# Mutating a nanobody against an ASCH domain-containing protein

The starting design is a nanobody that sits against an ASCH domain-containing protein using all three CDR loops and part of its framework.

Target sequence: MIYKAISLKQPWANLVASGKKAIETRKWKTNYRGDLVICSSKKPDIHPAGYALCIAELYHIEPMKKNHERHACIKVYPGAYSWFLKNIRPISPIIPVKGQLGIFDLKL

Starting nanobody: QVQLQESGGGLVQPGSSLRLSCAASGFEDDDVYMHWVRQAPGKGPEWVSSINYEENDINYATSVKGRFSISRDNPSKTLYLQMNSLRPEDSAVYYCARQDLSFIGGRIIFRFYRGQGTQVTVSS

Predicted structure:
């Protein structure tokens, strides 16, 4: 099965998987909406690093606002877009993956 | 010590209803998604439904949408799954689960927690 995926540095990937971080932030945007496999980057080496952790639904992107900071778990910064996530589904057991930049295709 | 304990399974006929419960205890932070996952013999785990703490992001697998209803009672730390119009293909062990951070030995560790499960068998 081939999925769209995105890599996050820890601890942010863990925060998405638990549902605490409902907003991811990037300095770029996409027209893609739908499922994203949330992968943890290998660096920093904070467990679990280099794994597919969960599936989230990307449903909206807009420029980041101050009132997004709670669910983004980060302060607003120049050029940031807020990527709104919902519908978190666990991947268990977690799967080792080789991540890439941007949105990439991942076979699970 | 953390614990998830499912209950409410049983043997029922097609078309029946069951209500599953999951009692959570010992967790420091309840502000997480809770999930129902099921596993039939010889098959991999299948995600069934999820609900976030605020109860405003509720989702179902296509195979159960319209028949199952997830809910949670945050004061009692209890998760529920109301299963209506049960079919033989719903037969499985049902687990409640959460993905969260744990502190073990001064380190932050990702943990997937689930209970022992409760058996649902739908048979004519």
């Amino acid at each position: 099965m081939i999925y769209k995926a995105i890599s996050l540095k820890q601890p942010w990937a863990n925060l998405v998987a638990s549902g605490k971080k409902a907003i991811e932030t990037r300095k770029w945007k996409t027209n893609y909406r739908g499922d994203l496999v949330i992968c943890s980057s290998k660096k920093p080496d904070i467990h679990p690093a280099g794994y597919a952790l969960c599936i989230a639904e990307l449903y909206h992107i807009e420029p980041m606002k101050k009132n997004h900071e709670r669910h983004a778990c980060i302060k607003v910064y120049p050029g940031a877009y807020s990527w709104f996530l919902k519908n978190i589904r666990p991947i268990s057991p977690i799967i080792p993956v080789k991540g890439q930049l941007g949105i990439f295709d991942l076979k699970l | 010590q953390v614990q998830l304990q499912e209950s409410g399974g049983g043997l029922v006929q097609p078309g029946s209803s069951l209500r599953l419960s999951c009692a959570a205890s010992g967790f420091e932070d309840d502000d997480v998604y809770m999930h129902w996952v099921r596993q039939a013999p010889g098959k991999g785990p299948e995600w069934v439904s999820s609900i976030n703490y605020e109860e405003n992001d509720i989702n179902y697998a296509t195979s159960v949408k319209g028949r199952f209803s997830i809910s949670r009672d945050n004061p009692s730390k209890t998760l529920y799954l109301q299963m209506n119009s049960l079919r033989p293909e719903d037969s499985a062990v049902y687990y409640c689960a959460r993905q969260d951070l744990s502190f073990i030995g001064g380190r932050i560790i990702f943990r997937f927690y689930r209970g022992q499960g409760t058996q649902v068998t739908v048979s004519s």

Numbering is sequential along each chain. In CDR1, Asp29 forms a salt bridge with target Lys20, and Tyr33 pairs backbones with target Ser18. CDR2 and framework Trp47 lie along target Lys86 to Arg89, while CDR3 covers a patch including target Ala17, Pro48 and Pro90. All structures and binding changes here are computed, not measured.

## D57K

Problem: Binder Asp57, in CDR2, rests against target Lys86 and hydrogen-bonds to the backbone of target Asn87. How does D57K compare with the start in predicted affinity?

Solution: It falls far short, and cannot be placed reliably. Reversing the charge beside target Lys86 probably turns attraction into repulsion.

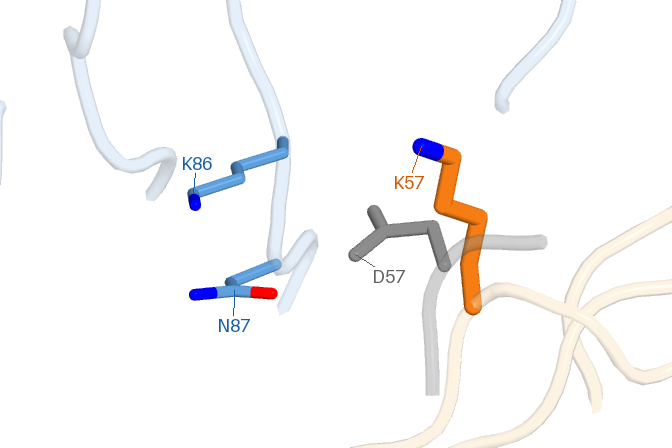
D57K near target Lys86 and Asn87, with the old side chain gray, the new one orange and target residues blue. The close-ups each come from a single predicted structure, whose polar contacts are dashed; the text counts only contacts that most of the models share.

## Y33G + N59H

Problem: Binder Tyr33 touches target Gly19 and Ile88, and CDR2's Asn59 touches target Asn87. With Y33G + N59H, would the modelled binder hold more firmly?

Solution: No, less firmly, and its position is uncertain. Flexible glycine may loosen the backbone pairing, though either mutation could be responsible.

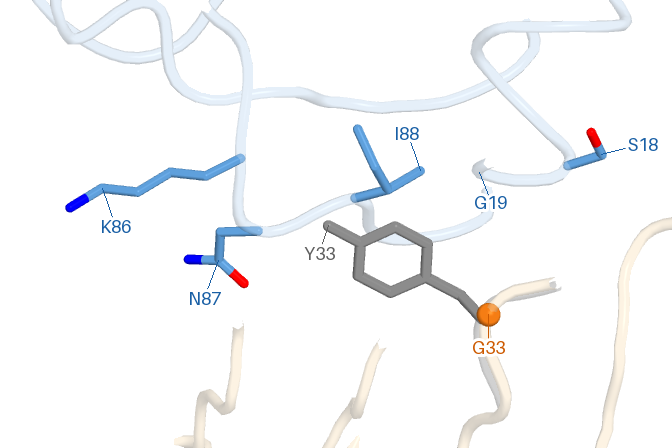
Y33G near target Ser18, Gly19 and Ile88.

## F110I + F112L

Problem: In CDR3, Phe110 lies against target Asn14 and Pro48, and Phe112 against target Pro90 and Ser92. Does F110I + F112L raise, lower or preserve predicted binding?

Solution: It lowers it sharply, leaving no dependable pose. Aromatic rings stack well on prolines, and smaller aliphatic groups probably cover them poorly.

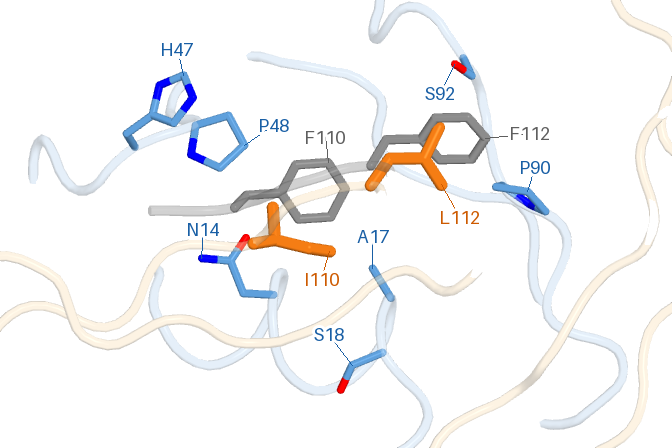
F110I + F112L near target Asn14, Pro48, Pro90 and Ser92.

## D29Y + D57S

Problem: Binder Asp29 pairs with target Lys20, and binder Asp57 meets target Lys86 and Asn87. What would you expect D29Y + D57S to do to binding?

Solution: It is predicted to weaken it greatly. The new contacts are uncertain, but each mutation removes a negative charge beside a target lysine, so both may contribute.

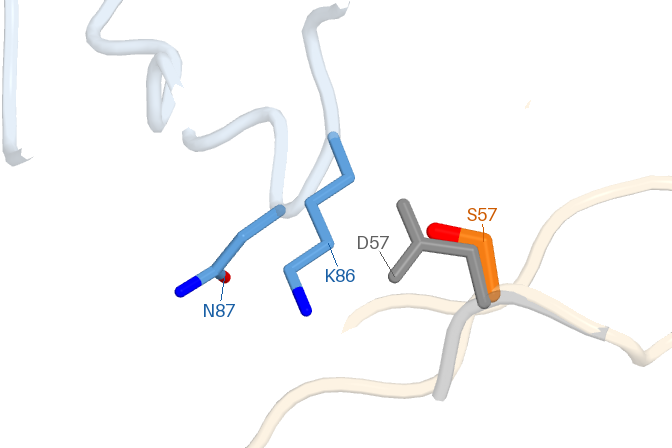
D57S near target Lys86 and Asn87, with the candidate laid onto the earlier design's pose.

## Q99K

Problem: CDR3's Gln99 touches target Ala17 and Pro90 and hydrogen-bonds to the backbone of target Leu53. Would Q99K be worth keeping?

Solution: No, computed binding declines steeply, and no clear pose emerges. This largely nonpolar patch probably compensates poorly for stripping water from a charged amine.

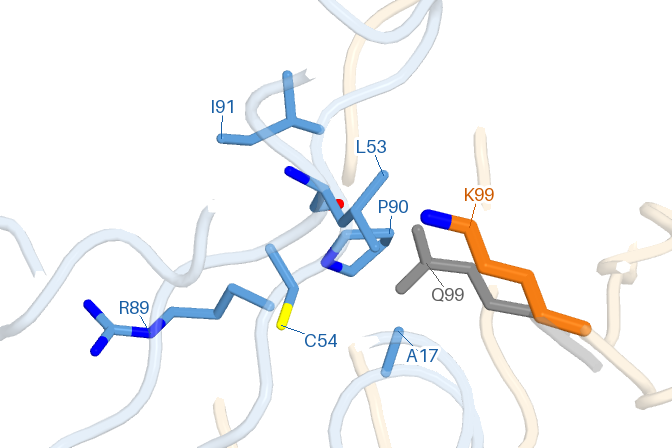
Q99K near target Ala17, Leu53 and Pro90.

## D31L + D100E

Problem: CDR1's Asp31 only grazes target Lys20, as CDR3's Asp100 does target Ser18. How does D31L + D100E compare with the running best?

Solution: Its predicted affinity falls short, and its placement is unresolved. Losing a charge near target Lys20 may matter, but such faint contacts do not explain the result.

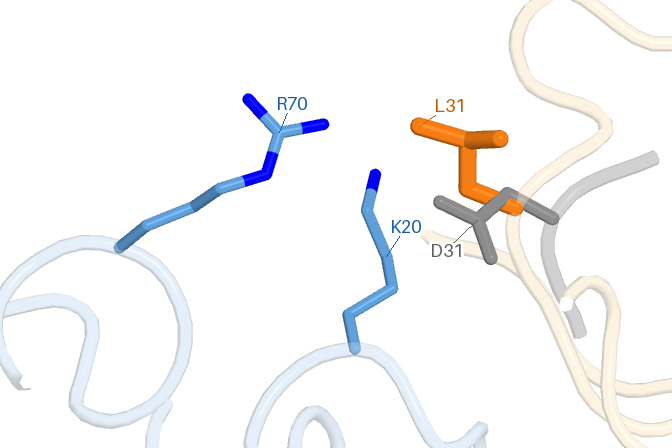
D31L near target Lys20 and Arg70.

## D57I

Problem: Binder Asp57 contacts target Lys86 and the backbone of target Asn87. Would D57I give a firmer modelled hold?

Solution: No, a much looser one, without a trustworthy pose. Isoleucine has neither charge nor a hydrogen-bonding side chain, suggesting that packing alone is insufficient here.

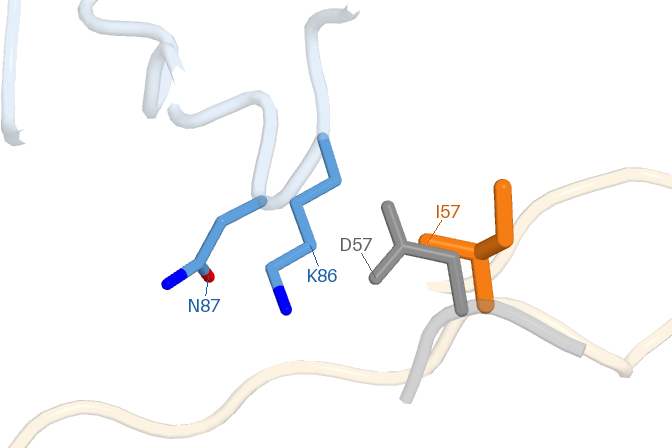
D57I near target Lys86 and Asn87.

## Y33L

Problem: Binder Tyr33 pairs backbones with target Ser18 and leans on target Gly19 and Ile88. Consider Y33L: does predicted binding rise, fall or hold?

Solution: It falls a long way, and the interface becomes uncertain. Leucine may fit the space poorly or support the backbone pairing less well.

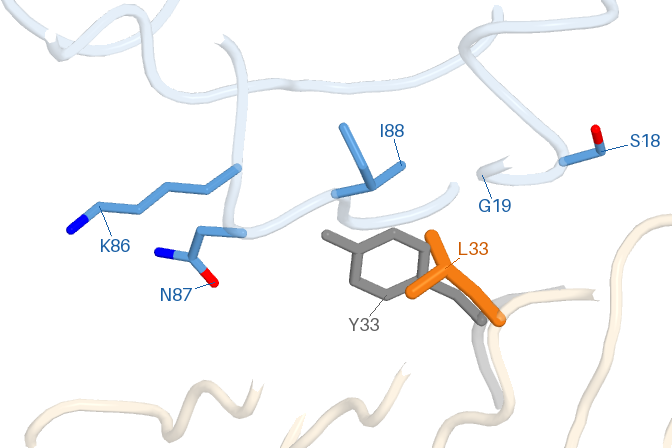
Y33L near target Ser18, Gly19 and Ile88.

## Q99Y

Problem: Binder Gln99 reaches target Ala17, Pro90 and the Leu53 backbone. What effect, if any, would you expect from Q99Y?

Solution: Predicted binding strengthens greatly, making this candidate the running best. Tyr99 packs against target Ala17 and Ser18, probably filling the patch better without adding charge. The bond to target Leu53 disappears, as does binder Ser50's to target Ile88. Binder Leu101 leaves target Asn14 and meets target Ser18 and Lys20.

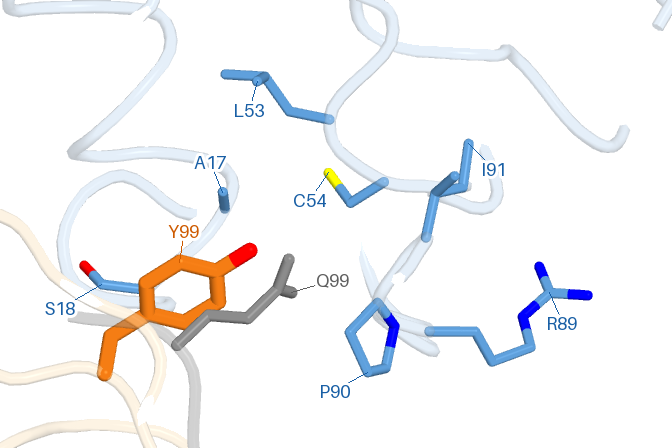
Q99Y near target Ala17, Ser18, Leu53 and Pro90.

## N59F

Problem: Binder Asn59 rests against target Asn87. If N59F were added to Q99Y, would it be worth keeping?

Solution: No, modelled binding declines heavily, with no reliable placement. A bulky nonpolar ring may crowd this polar spot.

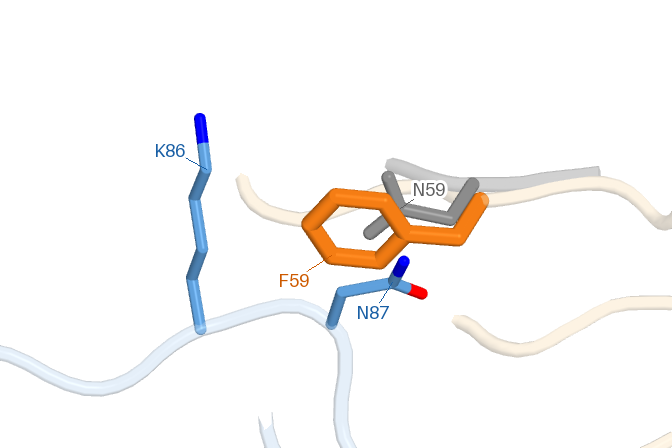
N59F near target Lys86 and Asn87.

## D31E + L101V

Problem: Binder Asp31 now forms salt bridges with target Lys20 and Arg70, while CDR3's Leu101 touches target Ser18 and Lys20. How does D31E + L101V compare with the running best?

Solution: It outperforms it in predicted affinity, and both mutations carry forward. Glu31 keeps the bridge to target Arg70, and Val101 the contact with target Lys20. Binder Ser50 and Asn59 gain hydrogen bonds to target Ile88 and Asn87 respectively, and binder Trp47 reaches target Pro90, although binder Glu54 loses its bridge to target Arg70. A longer acid and a smaller hydrophobe may let the loops settle better, but their effects cannot be separated.

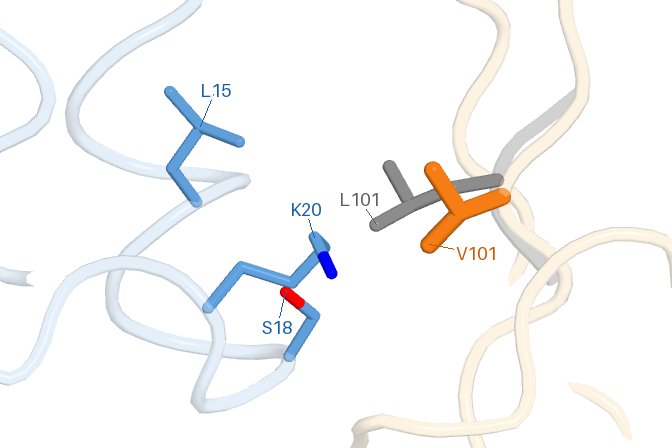
L101V near target Leu15, Ser18 and Lys20.

## Y33V

Problem: Binder Tyr33 still pairs with target Ser18 and touches target Gly19 and Ile88. With Y33V, would the modelled binder hold more firmly?

Solution: Yes, more firmly, and this becomes the running best. Val33 keeps the backbone bond and target Gly19 but releases target Ile88. Binder Glu31 gains a bridge to target Lys20, and binder Glu54 and Tyr99 hydrogen-bond to target His71 and Leu53 respectively. Binder His35, Trp47 and Ser50 lose contacts.

Valine, like tyrosine, favors an extended backbone more than leucine or glycine does, and its compactness may allow closer seating. Those other substitutions belong to an earlier background, however, so the comparison is imperfect.

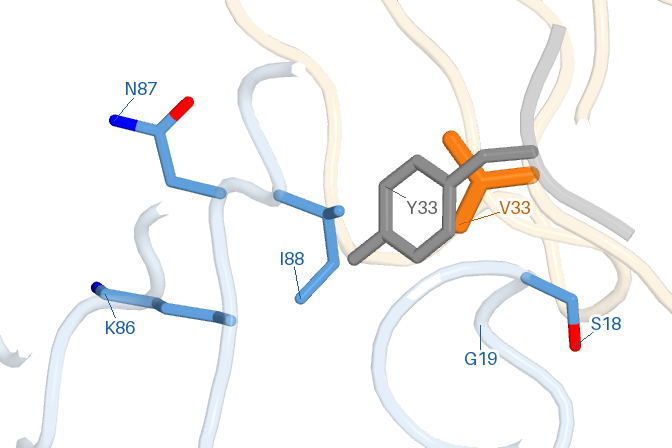
Y33V near target Ser18, Gly19 and Ile88.

## F110I

Problem: Binder Phe110 now covers target Asn14, Ala17, Pro48 and Leu53. Does F110I alone raise, lower or preserve computed binding?

Solution: It lowers it. Ile110 touches target Asn14 and Leu15, and amid other shifts, binder Tyr99 loses target Leu53 and Pro90. The broad ring probably both spans the patch and steadies Tyr99.

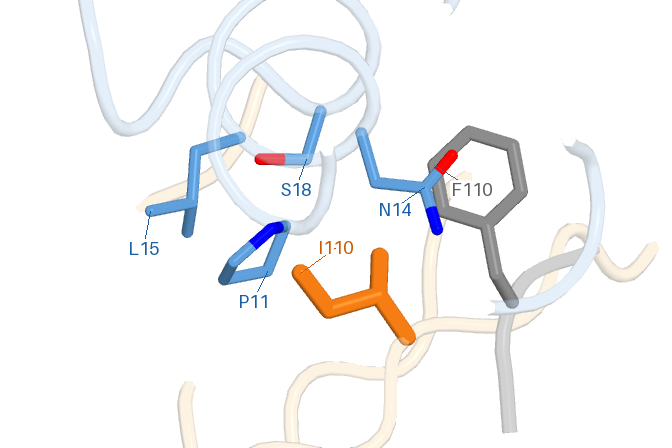
F110I near target Asn14 and Leu15, with the old binder laid onto the new pose.

## F112H

Problem: Binder Phe112 sits against target Pro90 and Ser92. What would you expect F112H to do to binding?

Solution: The prediction is a large weakening. His112 loses target Pro90 and merely brushes target Ser92. Binder His35 and Trp47 pick up that proline, but binder Tyr99 and Phe110 both lose target Leu53. A smaller, more polar ring seems unable to anchor CDR3.

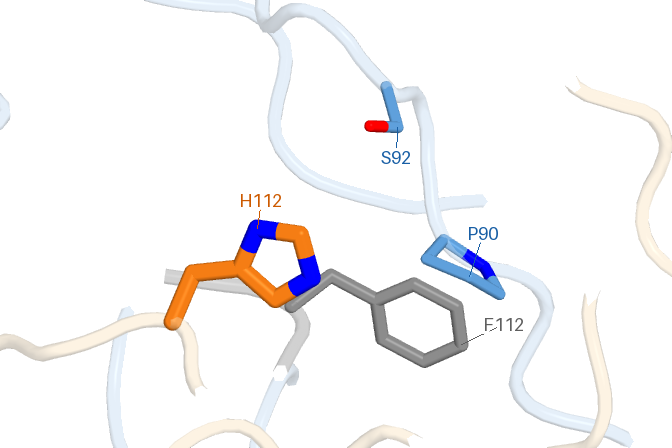
F112H near target Pro90 and Ser92.

## D57N

Problem: Binder Asp57 still touches target Lys86 and bonds to the backbone of target Asn87. Would D57N be worth adopting?

Solution: No, predicted binding declines. Asn57 stays against target Lys86 but loses the hydrogen bond. Since size hardly changes, the carboxylate itself probably matters.

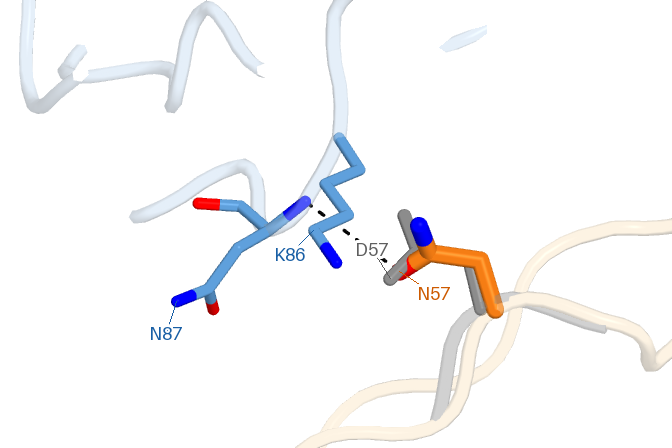
D57N near target Lys86 and Asn87.

## E54D

Problem: CDR2's Glu54 now forms a salt bridge with target Arg70, and both touches and hydrogen-bonds to target His71. How does E54D compare with the running best?

Solution: It matches it closely in predicted affinity and is not carried forward. Asp54 loses the packing but keeps both polar interactions, suggesting that charge matters more than length here.

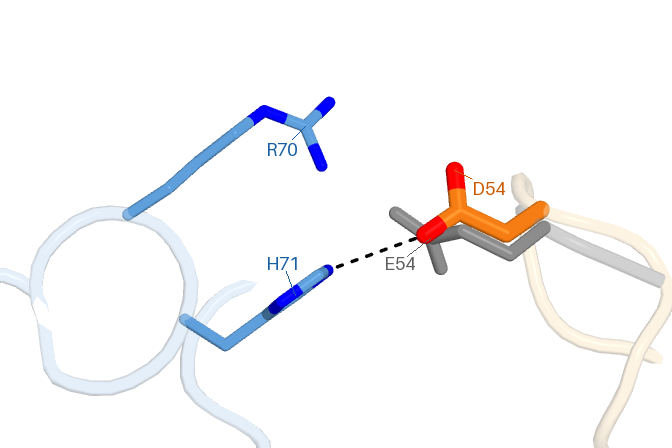
E54D near target Arg70 and His71.

## D31E + Y33V + Q99Y + L101V

The overall best design carries these mutations. Its predicted binding is far better than the start's, and its interface is modelled with confidence.

Final nanobody: QVQLQESGGGLVQPGSSLRLSCAASGFEDDEVVMHWVRQAPGKGPEWVSSINYEENDINYATSVKGRFSISRDNPSKTLYLQMNSLRPEDSAVYYCARYDVSFIGGRIIFRFYRGQGTQVTVSS

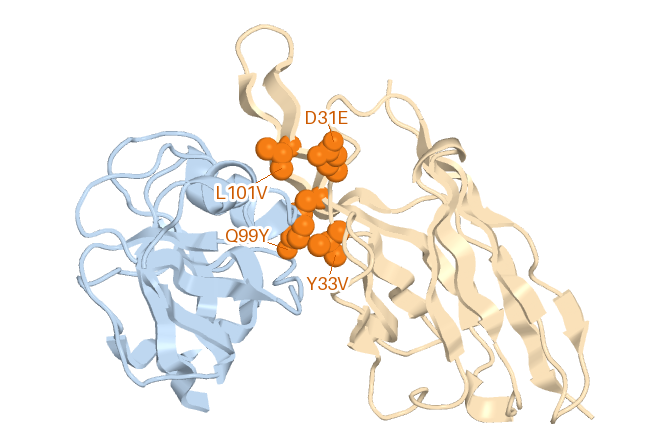
The final complex, with the target pale blue, the binder pale orange and side chains that differ from the start as orange spheres.

## What this target wants from a binder

The predictions favor an aromatic CDR3 core: Tyr99 against target Ala17, Ser18 and Pro90, bonded to the target's Leu53 backbone; Phe110 across target Asn14, Ala17, Pro48 and Leu53; and Phe112 on target Pro90 and Ser92.

Around that core they favor acids facing the target's basic residues: Asp29 at target Lys20, Glu31 at target Lys20 and Arg70, either acid at binder position 54 for target Arg70, and Asp57 beside target Lys86. Compact valine suits binder position 33, whose backbone pairs with target Ser18. Binder Glu31 and Val101 are supported only as a pair.

In the binder, the predictions argue against replacing Asp57, even with asparagine, and against lysine at 99, leucine at 33, phenylalanine at 59, or smaller substitutes for Phe110 and Phe112.